Biochemist: The target is a polymerase nucleotidyl transferase domain-containing protein from unclassified Candidatus Sumerlaeota, and the binder is a nanobody.
Target sequence: MTVRNRNIDISDEKIEAFCRKWKIRELSLFGSVLREDFGPESDVDFLVVFAPEANWSLLDVIGAEQELSALLGRPVDLVEKQVVKNSANWIRRRHILNTARTVYDG
Starting nanobody: DVQLVESGGGVVQPGGSLRLSCVASGYDFSYLKFGWYRQAPGKEREKVAHIGRHGSTFYADSAKGRFTISRDESKNTVYLQMNSLRPEDTAAYYCRASEPGGRESYWGQGTLVTVSS

The two are predicted to dock like this:
């Protein structure tokens, strides 16, 4: 069983199946889901690293977000880690990358 | 710094339609995700719909099949198309925005929807 976050509970089996289907090398939680202010109005934010051979279109990424949302029963946002690394906001960039909690590492 | 202005509320008969708009300013619209929430008198606020940065959507069971959330990048606007309206849809509707991993959520002032015959 993956380390459970207090704010969400997701089985290792479901996460692994999702990541294998979508050719994900790394999936991490970040944002409010890791904090005490997470509540019923909060979405779940994930950092994602796709395998180099994944060639997903925008529609594919939307599909992946919708599938994971269905698994969690909450809205999900999949943010590619490279998008965060390329952010001009260095304070936000460093905070996200330093606090993210990995839930799958393929 | 994000400002949200809702519009499009009003009085409509059962079975009717309304389109709510939420215009966002003060931040790069493409980095924001949005939701519509509603609060009826005497009830707790509930999520109605959500749209991610790329356009993925999520709907509450009460909204599925009747409501559609969308976003228009060229107008910095998020919409809620509400069809087949019923009296139980009567509520104040609020737009909410945030960025992934962001510390704050931003709320609009609300727009009132009344469904009555």
């Amino acid at each position: 069983m993956t380390v459970r976050n207090r704010n969400i509970d997701i089985s290792d089996e479901k996460i692994e199946a999702f990541c294998r289907k979508w050719k994900i090398r790394e999936l991490s939680l970040f944002g409010s889901v890791l904090r005490e202010d997470f509540g019923p109005e909060s979405d779940v934010d994930f950092l994602v690293v796709f395998a180099p051979e994944a060639n997903w279109s925008l529609l594919d990424v939307i599909g992946a977000e919708q599938e994971l949302s269905a698994l969690l029963g909450r809205p999900v946002d999949l943010v590619e880690k490279q998008v965060v690394k390329n952010s001009a906001n260095w304070i936000r960039r460093r905070h996200i990358l330093n606090t993210a909690r990995t839930v799958y590492d393929g | 710094d994000v400002q949200l202005v809702e519009s499009g509320g009003g009085v409509v008969q059962p079975g009717g339609s309304l389109r709510l708009s939420c215009v966002a300013s003060g931040y790069d619209f493409s980095y924001l995700k949005f939701g519509w929430y509603r609060q009826a008198p005497g009830k707790e606020r509930e999520k109605v719909a959500h749209i991610g940065r790329h356009g993925s959507t999520f709907y509450a069971d009460s909204a599925k099949g009747r409501f559609t959330i969308s976003r228009d990048e060229s107008k910095n606007t998020v919409y809620l198309q509400m069809n087949s309206l019923r009296p139980e849809d009567t509520a104040a509707y609020y737009c909410r925005a945030s960025e992934p991993g962001g510390r704050e959520s931003y709320w609009g002032q609300g727009t009132l929807v009344t469904v009555s015959s």
Residues are numbered sequentially along each chain. Every structure and binding effect we discuss is computed, not measured: plausible, perhaps, but only a prediction. The first change is F58M, in CDR2. In the template, binder Phe58 packs against target Gly73, Arg74 and Pro75. Does the mutant gain or lose affinity?

Structural biologist: It is predicted to lose affinity, so the template stays as it is. The model gives no reliable placement for Met58. Methionine is also hydrophobic, so the likely loss is the flat aromatic ring that covers this loop.

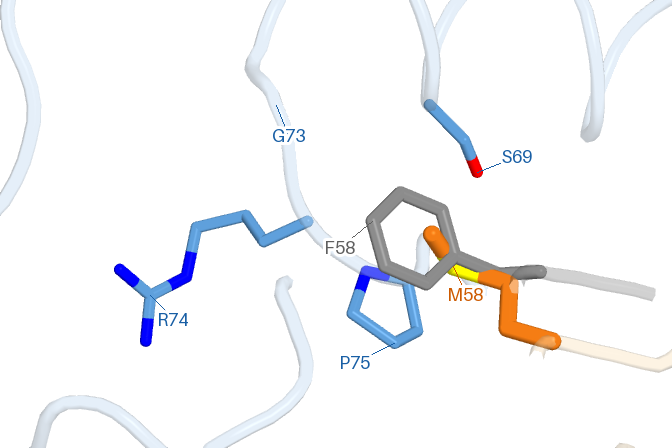
Close-up of F58M, with the old side chain in gray, the new one in orange, and target residues Ser69, Gly73, Arg74 and Pro75 in blue. Dashes in these pictures mark polar contacts in a single prediction; a bond that most other predictions lack is treated as absent in the text.

Biochemist: Next is K33N/G101T. Lys33, in CDR1, packs on target Asp43 and forms salt bridges with Asp43 and Asp45. Gly101, in CDR3, makes a backbone hydrogen bond to Asp45. Would swapping the template for this mutant improve our hit?

Structural biologist: No, the prediction is a setback, and the template is kept. Neither new residue is placed with confidence. Asparagine has no charge to offer the two aspartates, which probably hurts, but the changes came together and the threonine may share the blame.

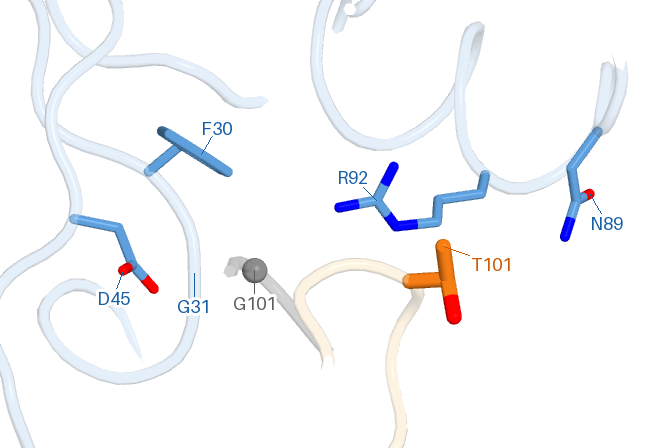
Close-up of G101T, laid onto the earlier design's pose, with target residues Phe30, Gly31, Asp45, Asn89 and Arg92.

Biochemist: Now H50K, in CDR2. His50 packs on target Asp43 and Pro75. Does the change reduce affinity for the target?

Structural biologist: Yes, affinity is expected to decrease, and we stay with the same template. The pose of Lys50 is uncertain. A positive charge near Asp43 might sound attractive, but it apparently doesn't make up for losing the histidine ring.

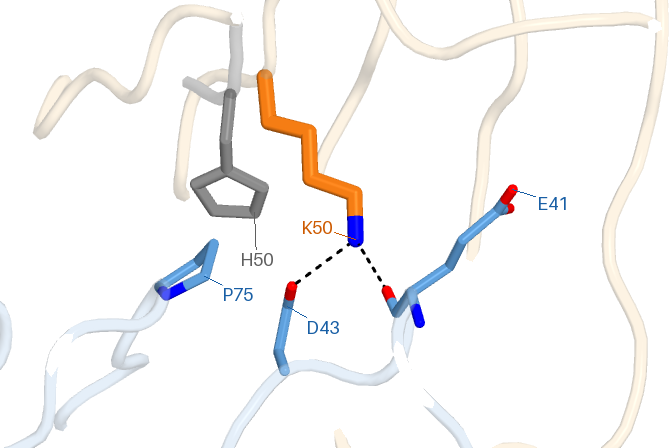
Close-up of H50K, with target residues Glu41, Asp43 and Pro75.

Biochemist: T57S/G102A pairs a CDR2 change with a CDR3 change. Thr57 only grazes target Gln66, and Gly102 has an equally slight contact with Arg35. Is this mutant likely to be stickier?

Structural biologist: Yes, it is predicted to be stickier, and it becomes the new template. Ser57 still just brushes Gln66, while Ala102 sits near both Arg35 and Arg92. Elsewhere, contacts are traded. Tyr31 now packs on Val83, Lys33 adds a salt bridge with Asp77, and His50 hydrogen-bonds to Asp77. In exchange, Arg53 loses its salt bridge with Asp77, His54 its packing on Ile62, and Pro100 its packing on Asp77. That doesn't show which change helps, or why.

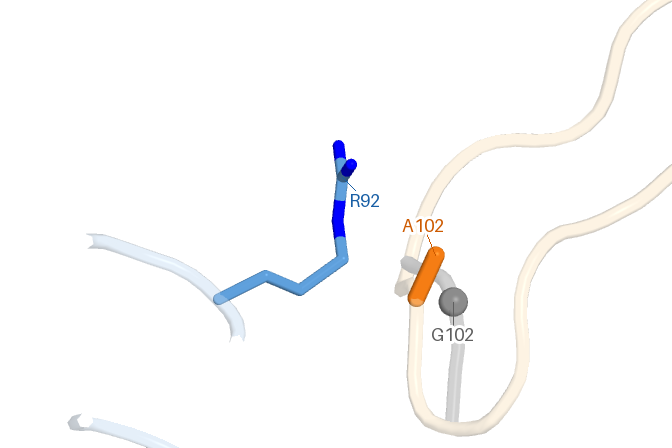
Close-up of G102A, with target residue Arg92.

Biochemist: On that template, take Y27M/G101R. Tyr27, in CDR1, has no steady contact with the target. Gly101 makes backbone hydrogen bonds to target Arg35 and Asp45. Can this mutant out-bind the template?

Structural biologist: No, it is predicted to fall far short, so the template holds. Neither Met27 nor Arg101 gets a dependable pose. Arginine puts bulk and positive charge where glycine had no side chain, close to the target's own Arg35. That is a plausible cause, though the pair can't be separated.

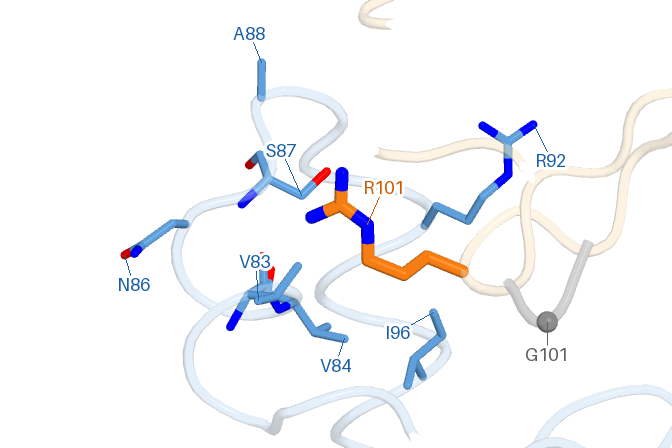
Close-up of G101R, laid onto the earlier design's pose, with target residues Val83, Val84, Asn86, Ser87, Ala88, Arg92 and Ile96.

Biochemist: G55V is a single change in CDR2. Gly55 lies beside target Ile62 with only a marginal contact. Does the mutant gain or lose affinity?

Structural biologist: It loses a great deal in the predictions, and the template is unchanged. Val55 has no settled position. Since valine is hydrophobic and so is Ile62, the problem is more likely size than polarity: there may be no room for a side chain here.

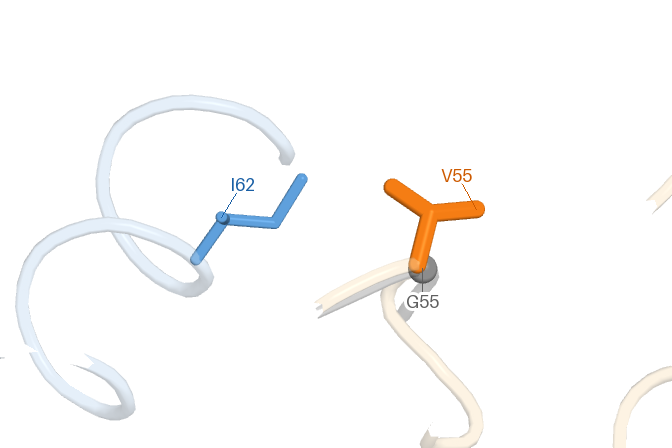
Close-up of G55V, with target residue Ile62.

Biochemist: Y27R/A102Y revisits two positions. Tyr27 still has no steady contact, and Ala102 sits lightly against target Arg35 and Arg92. Would this mutant improve our hit?

Structural biologist: No, it is a predicted setback, and the template remains. Yet Tyr102 does find partners, packing on Arg92 and hydrogen-bonding to Asn89, while Arg27 still touches nothing steadily. The cost appears elsewhere: His50 loses its hydrogen bond to Asp77, and Gly101 its backbone hydrogen bond to Arg35. Perhaps the large tyrosine disturbs its surroundings, but Y27R can't be ruled out.

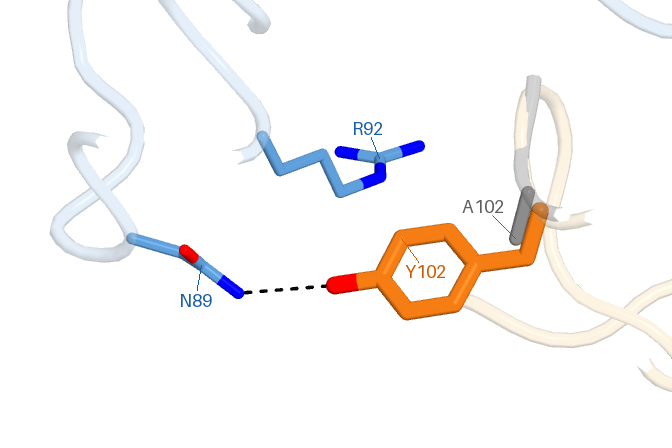
Close-up of A102Y, with target residues Asn89 and Arg92.

Biochemist: E99D, in CDR3, keeps the charge and shortens the side chain. Glu99 forms a salt bridge with target Arg92. Does the change reduce affinity?

Structural biologist: Yes, by a wide margin in the predictions, so Glu99 stays in the template. Asp99 can't be placed confidently. With the same negative charge on both residues, length is the natural suspect: aspartate may not reach Arg92 as well.

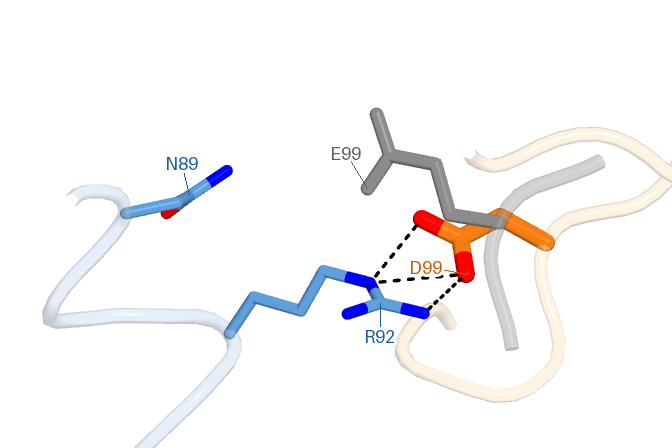
Close-up of E99D, with target residues Asn89 and Arg92.

Biochemist: S57G/P100R comes next. Ser57 barely meets target Gln66, while Pro100, in CDR3, packs on Phe30 and Val79. Is the mutant likely to be stickier?

Structural biologist: No, it is predicted to be much less sticky, and the template stands. Neither replacement has a trustworthy pose. A long, charged arginine is a poor match for hydrophobic Phe30 and Val79, which may explain the drop, although S57G was changed at the same time.

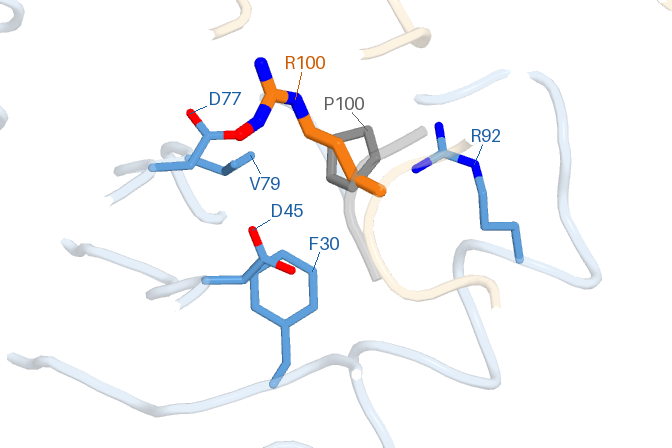
Close-up of P100R, with target residues Phe30, Asp45, Asp77, Val79 and Arg92.

Biochemist: R53I is in CDR2. Arg53 is near target Asp77, Leu78, Val79, Glu80 and Val83, but makes no firm contact with any of them. Can this mutant out-bind the template?

Structural biologist: Yes, it is predicted to, and R53I joins T57S/G102A in the new template. Ile53 makes a backbone hydrogen bond to Asp77, and Pro100 gains one to Arg92. Tyr31 stops packing on Val83, His50 loses its hydrogen bond to Asp77, and Gly101 loses its backbone hydrogen bond to Arg35. A hydrophobic side chain may simply suit the neighboring leucine and valines better.

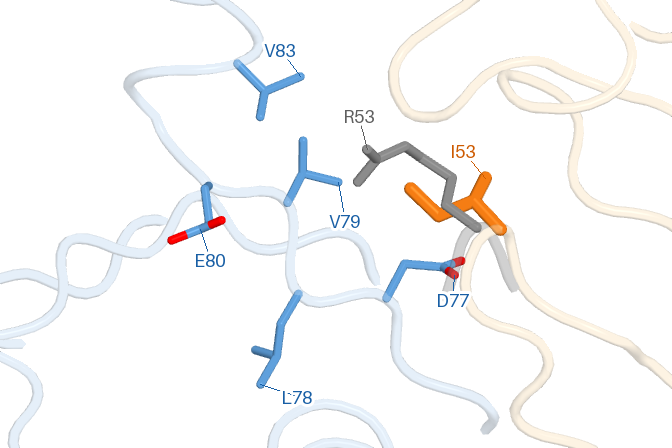
Close-up of R53I, with target residues Asp77, Leu78, Val79, Glu80 and Val83.

Biochemist: Now G52Y/R103Q. Gly52, in CDR2, has a faint contact with target Asp77. Arg103, in CDR3, forms a salt bridge with Asp37 and packs on Arg35 despite the like charge. Does the mutant gain or lose affinity?

Structural biologist: The predicted loss is large, and the template is retained. Both new residues lack a confident pose. Glutamine can't keep the salt bridge with Asp37, and tyrosine is far bulkier than glycine. Either could be responsible.

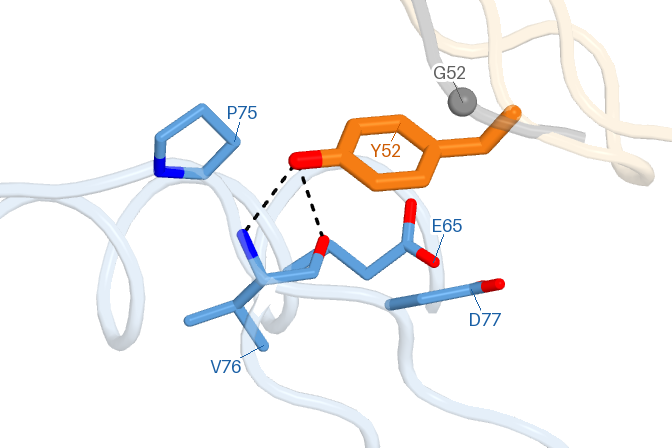
Close-up of G52Y, with target residues Glu65, Pro75, Val76 and Asp77.

Biochemist: G52I changes that glycine alone, with Asp77 still its only, slight contact. Would the swap improve our hit?

Structural biologist: No, the model expects a serious setback, and Gly52 stays. Ile52 has no reliable placement. This time nothing else changed, so position 52 itself seems intolerant, probably because a bulky side chain doesn't fit.

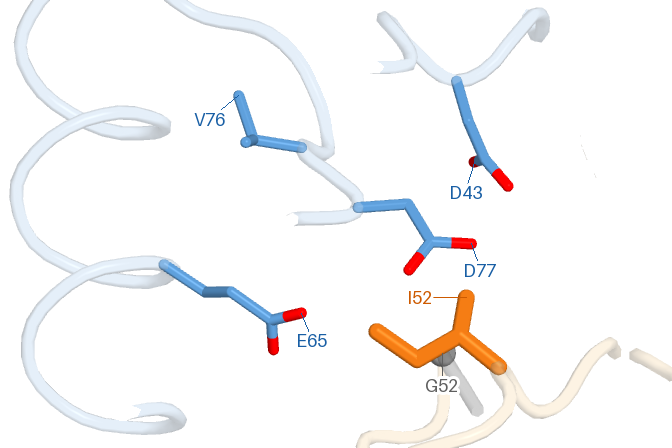
Close-up of G52I, with target residues Asp43, Glu65, Val76 and Asp77.

Biochemist: K33E/P100N touches two contact residues. Lys33 packs on target Asp43 and has salt bridges with Asp43, Asp45 and Asp77. Pro100 packs on Phe30 and Val79, with a backbone hydrogen bond to Arg92. Does this pair reduce affinity?

Structural biologist: Yes, affinity is predicted to fall sharply, and the template is not replaced. Neither residue is modelled with confidence. Glutamate would face three aspartates with a like charge, a likely source of repulsion, but P100N may contribute too.

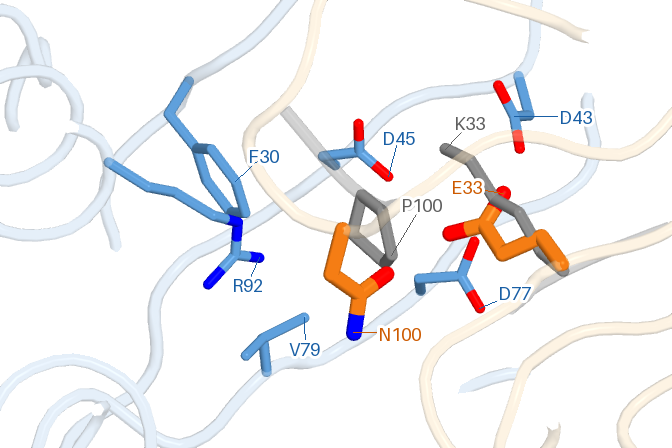
Close-up of P100N and K33E, laid onto the earlier design's pose, with target residues Phe30, Asp43, Asp45, Asp77, Val79 and Arg92.

Biochemist: Y31K is in CDR1. In the current template, Tyr31 has no steady contact with the target. Is the change likely to make the binder stickier?

Structural biologist: Yes, likely stickier by prediction, so Y31K is carried forward. Lys31 has no steady contact either. Phe58 now packs on Gly73 and Arg74 but no longer on Ser69. These contacts don't clearly explain the gain.

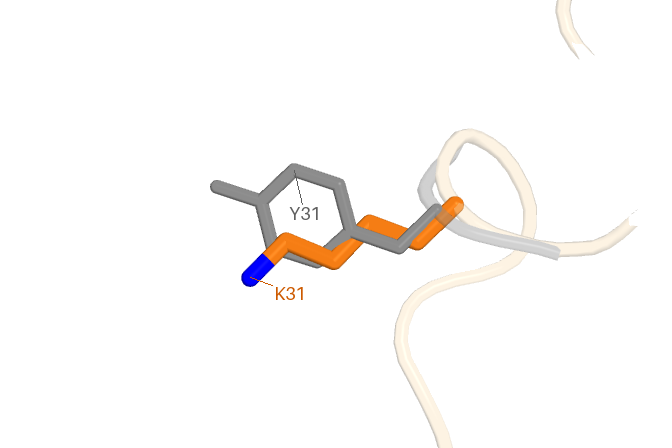
Close-up of Y31K, with no target residue close enough to be drawn.

Biochemist: F58D returns to Phe58, which packs on target Gly73, Arg74 and Pro75. Can this mutant out-bind the template?

Structural biologist: No, it is predicted to fall far behind, and Phe58 is kept. Asp58 packs only on Pro75. His50 also loses its packing on Asp43, and Ile53 its backbone hydrogen bond to Asp77. A small, charged side chain probably can't replace the ring's broad hydrophobic contact, even with Arg74 nearby.

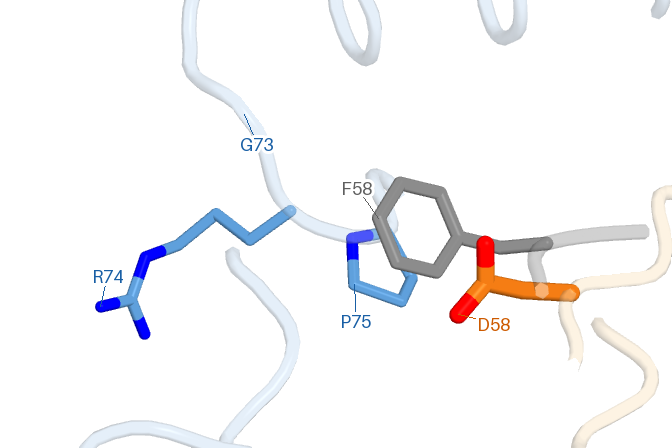
Close-up of F58D, with target residues Gly73, Arg74 and Pro75.

Biochemist: F58D/E99Q combines that change with one at Glu99, which packs on target Arg92 and forms a salt bridge with it. Phe58 has the same loop contacts as before. Does the mutant gain or lose affinity?

Structural biologist: It is predicted to lose heavily, leaving the template in place. Neither Asp58 nor Gln99 has a dependable pose. Glutamine lacks the charge for the salt bridge, but F58D alone already had a large predicted cost, so the share due to E99Q is unclear.

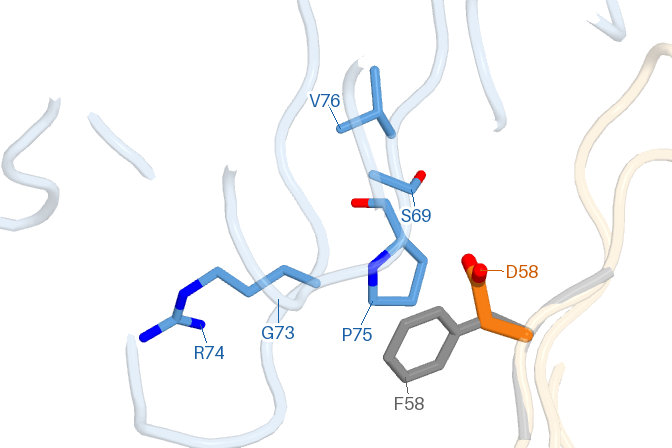
Close-up of F58D, laid onto the earlier design's pose, with target residues Ser69, Gly73, Arg74, Pro75 and Val76.

Biochemist: Which design leads overall, and what does this target want from a binder?

Structural biologist: The best is the template carrying Y31K/R53I/T57S/G102A, predicted to be far better than the start, with moderate confidence in its interface.
Final nanobody: DVQLVESGGGVVQPGGSLRLSCVASGYDFSKLKFGWYRQAPGKEREKVAHIGIHGSSFYADSAKGRFTISRDESKNTVYLQMNSLRPEDTAAYYCRASEPGARESYWGQGTLVTVSS

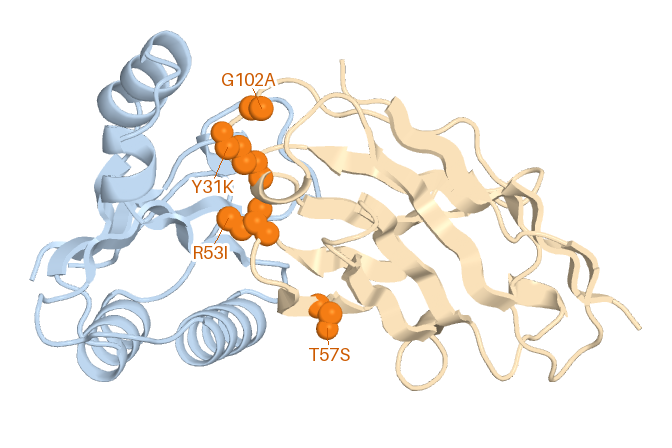
The whole final complex, with the target in pale blue, the binder in pale orange, and the side chains that differ from the start as orange spheres.

The predictions favor an aromatic ring at 58 against Gly73, Arg74 and Pro75, since both methionine and aspartate do worse there. They favor histidine over lysine at 50, and glutamate at 99, long enough and charged to pair with Arg92. Position 33 appears to want a positive charge for Asp43, Asp45 and Asp77, and position 100 seems to suit proline beside Phe30 and Val79, but both were tested only alongside other changes.

Glycines 52 and 55 are best left without side chains. Gly101 probably is too, though its evidence comes only from pairs. At 53, near Leu78, Val79 and Val83, isoleucine is preferred to arginine. Small alanine at 102 came with a gain and bulky tyrosine with a loss, again in pairs. Lysine at 31 is favored for reasons the contacts don't reveal.

So avoid negative charge facing the aspartates, bulk at the tight glycines, and any trade of Phe58's ring for a smaller or charged side chain.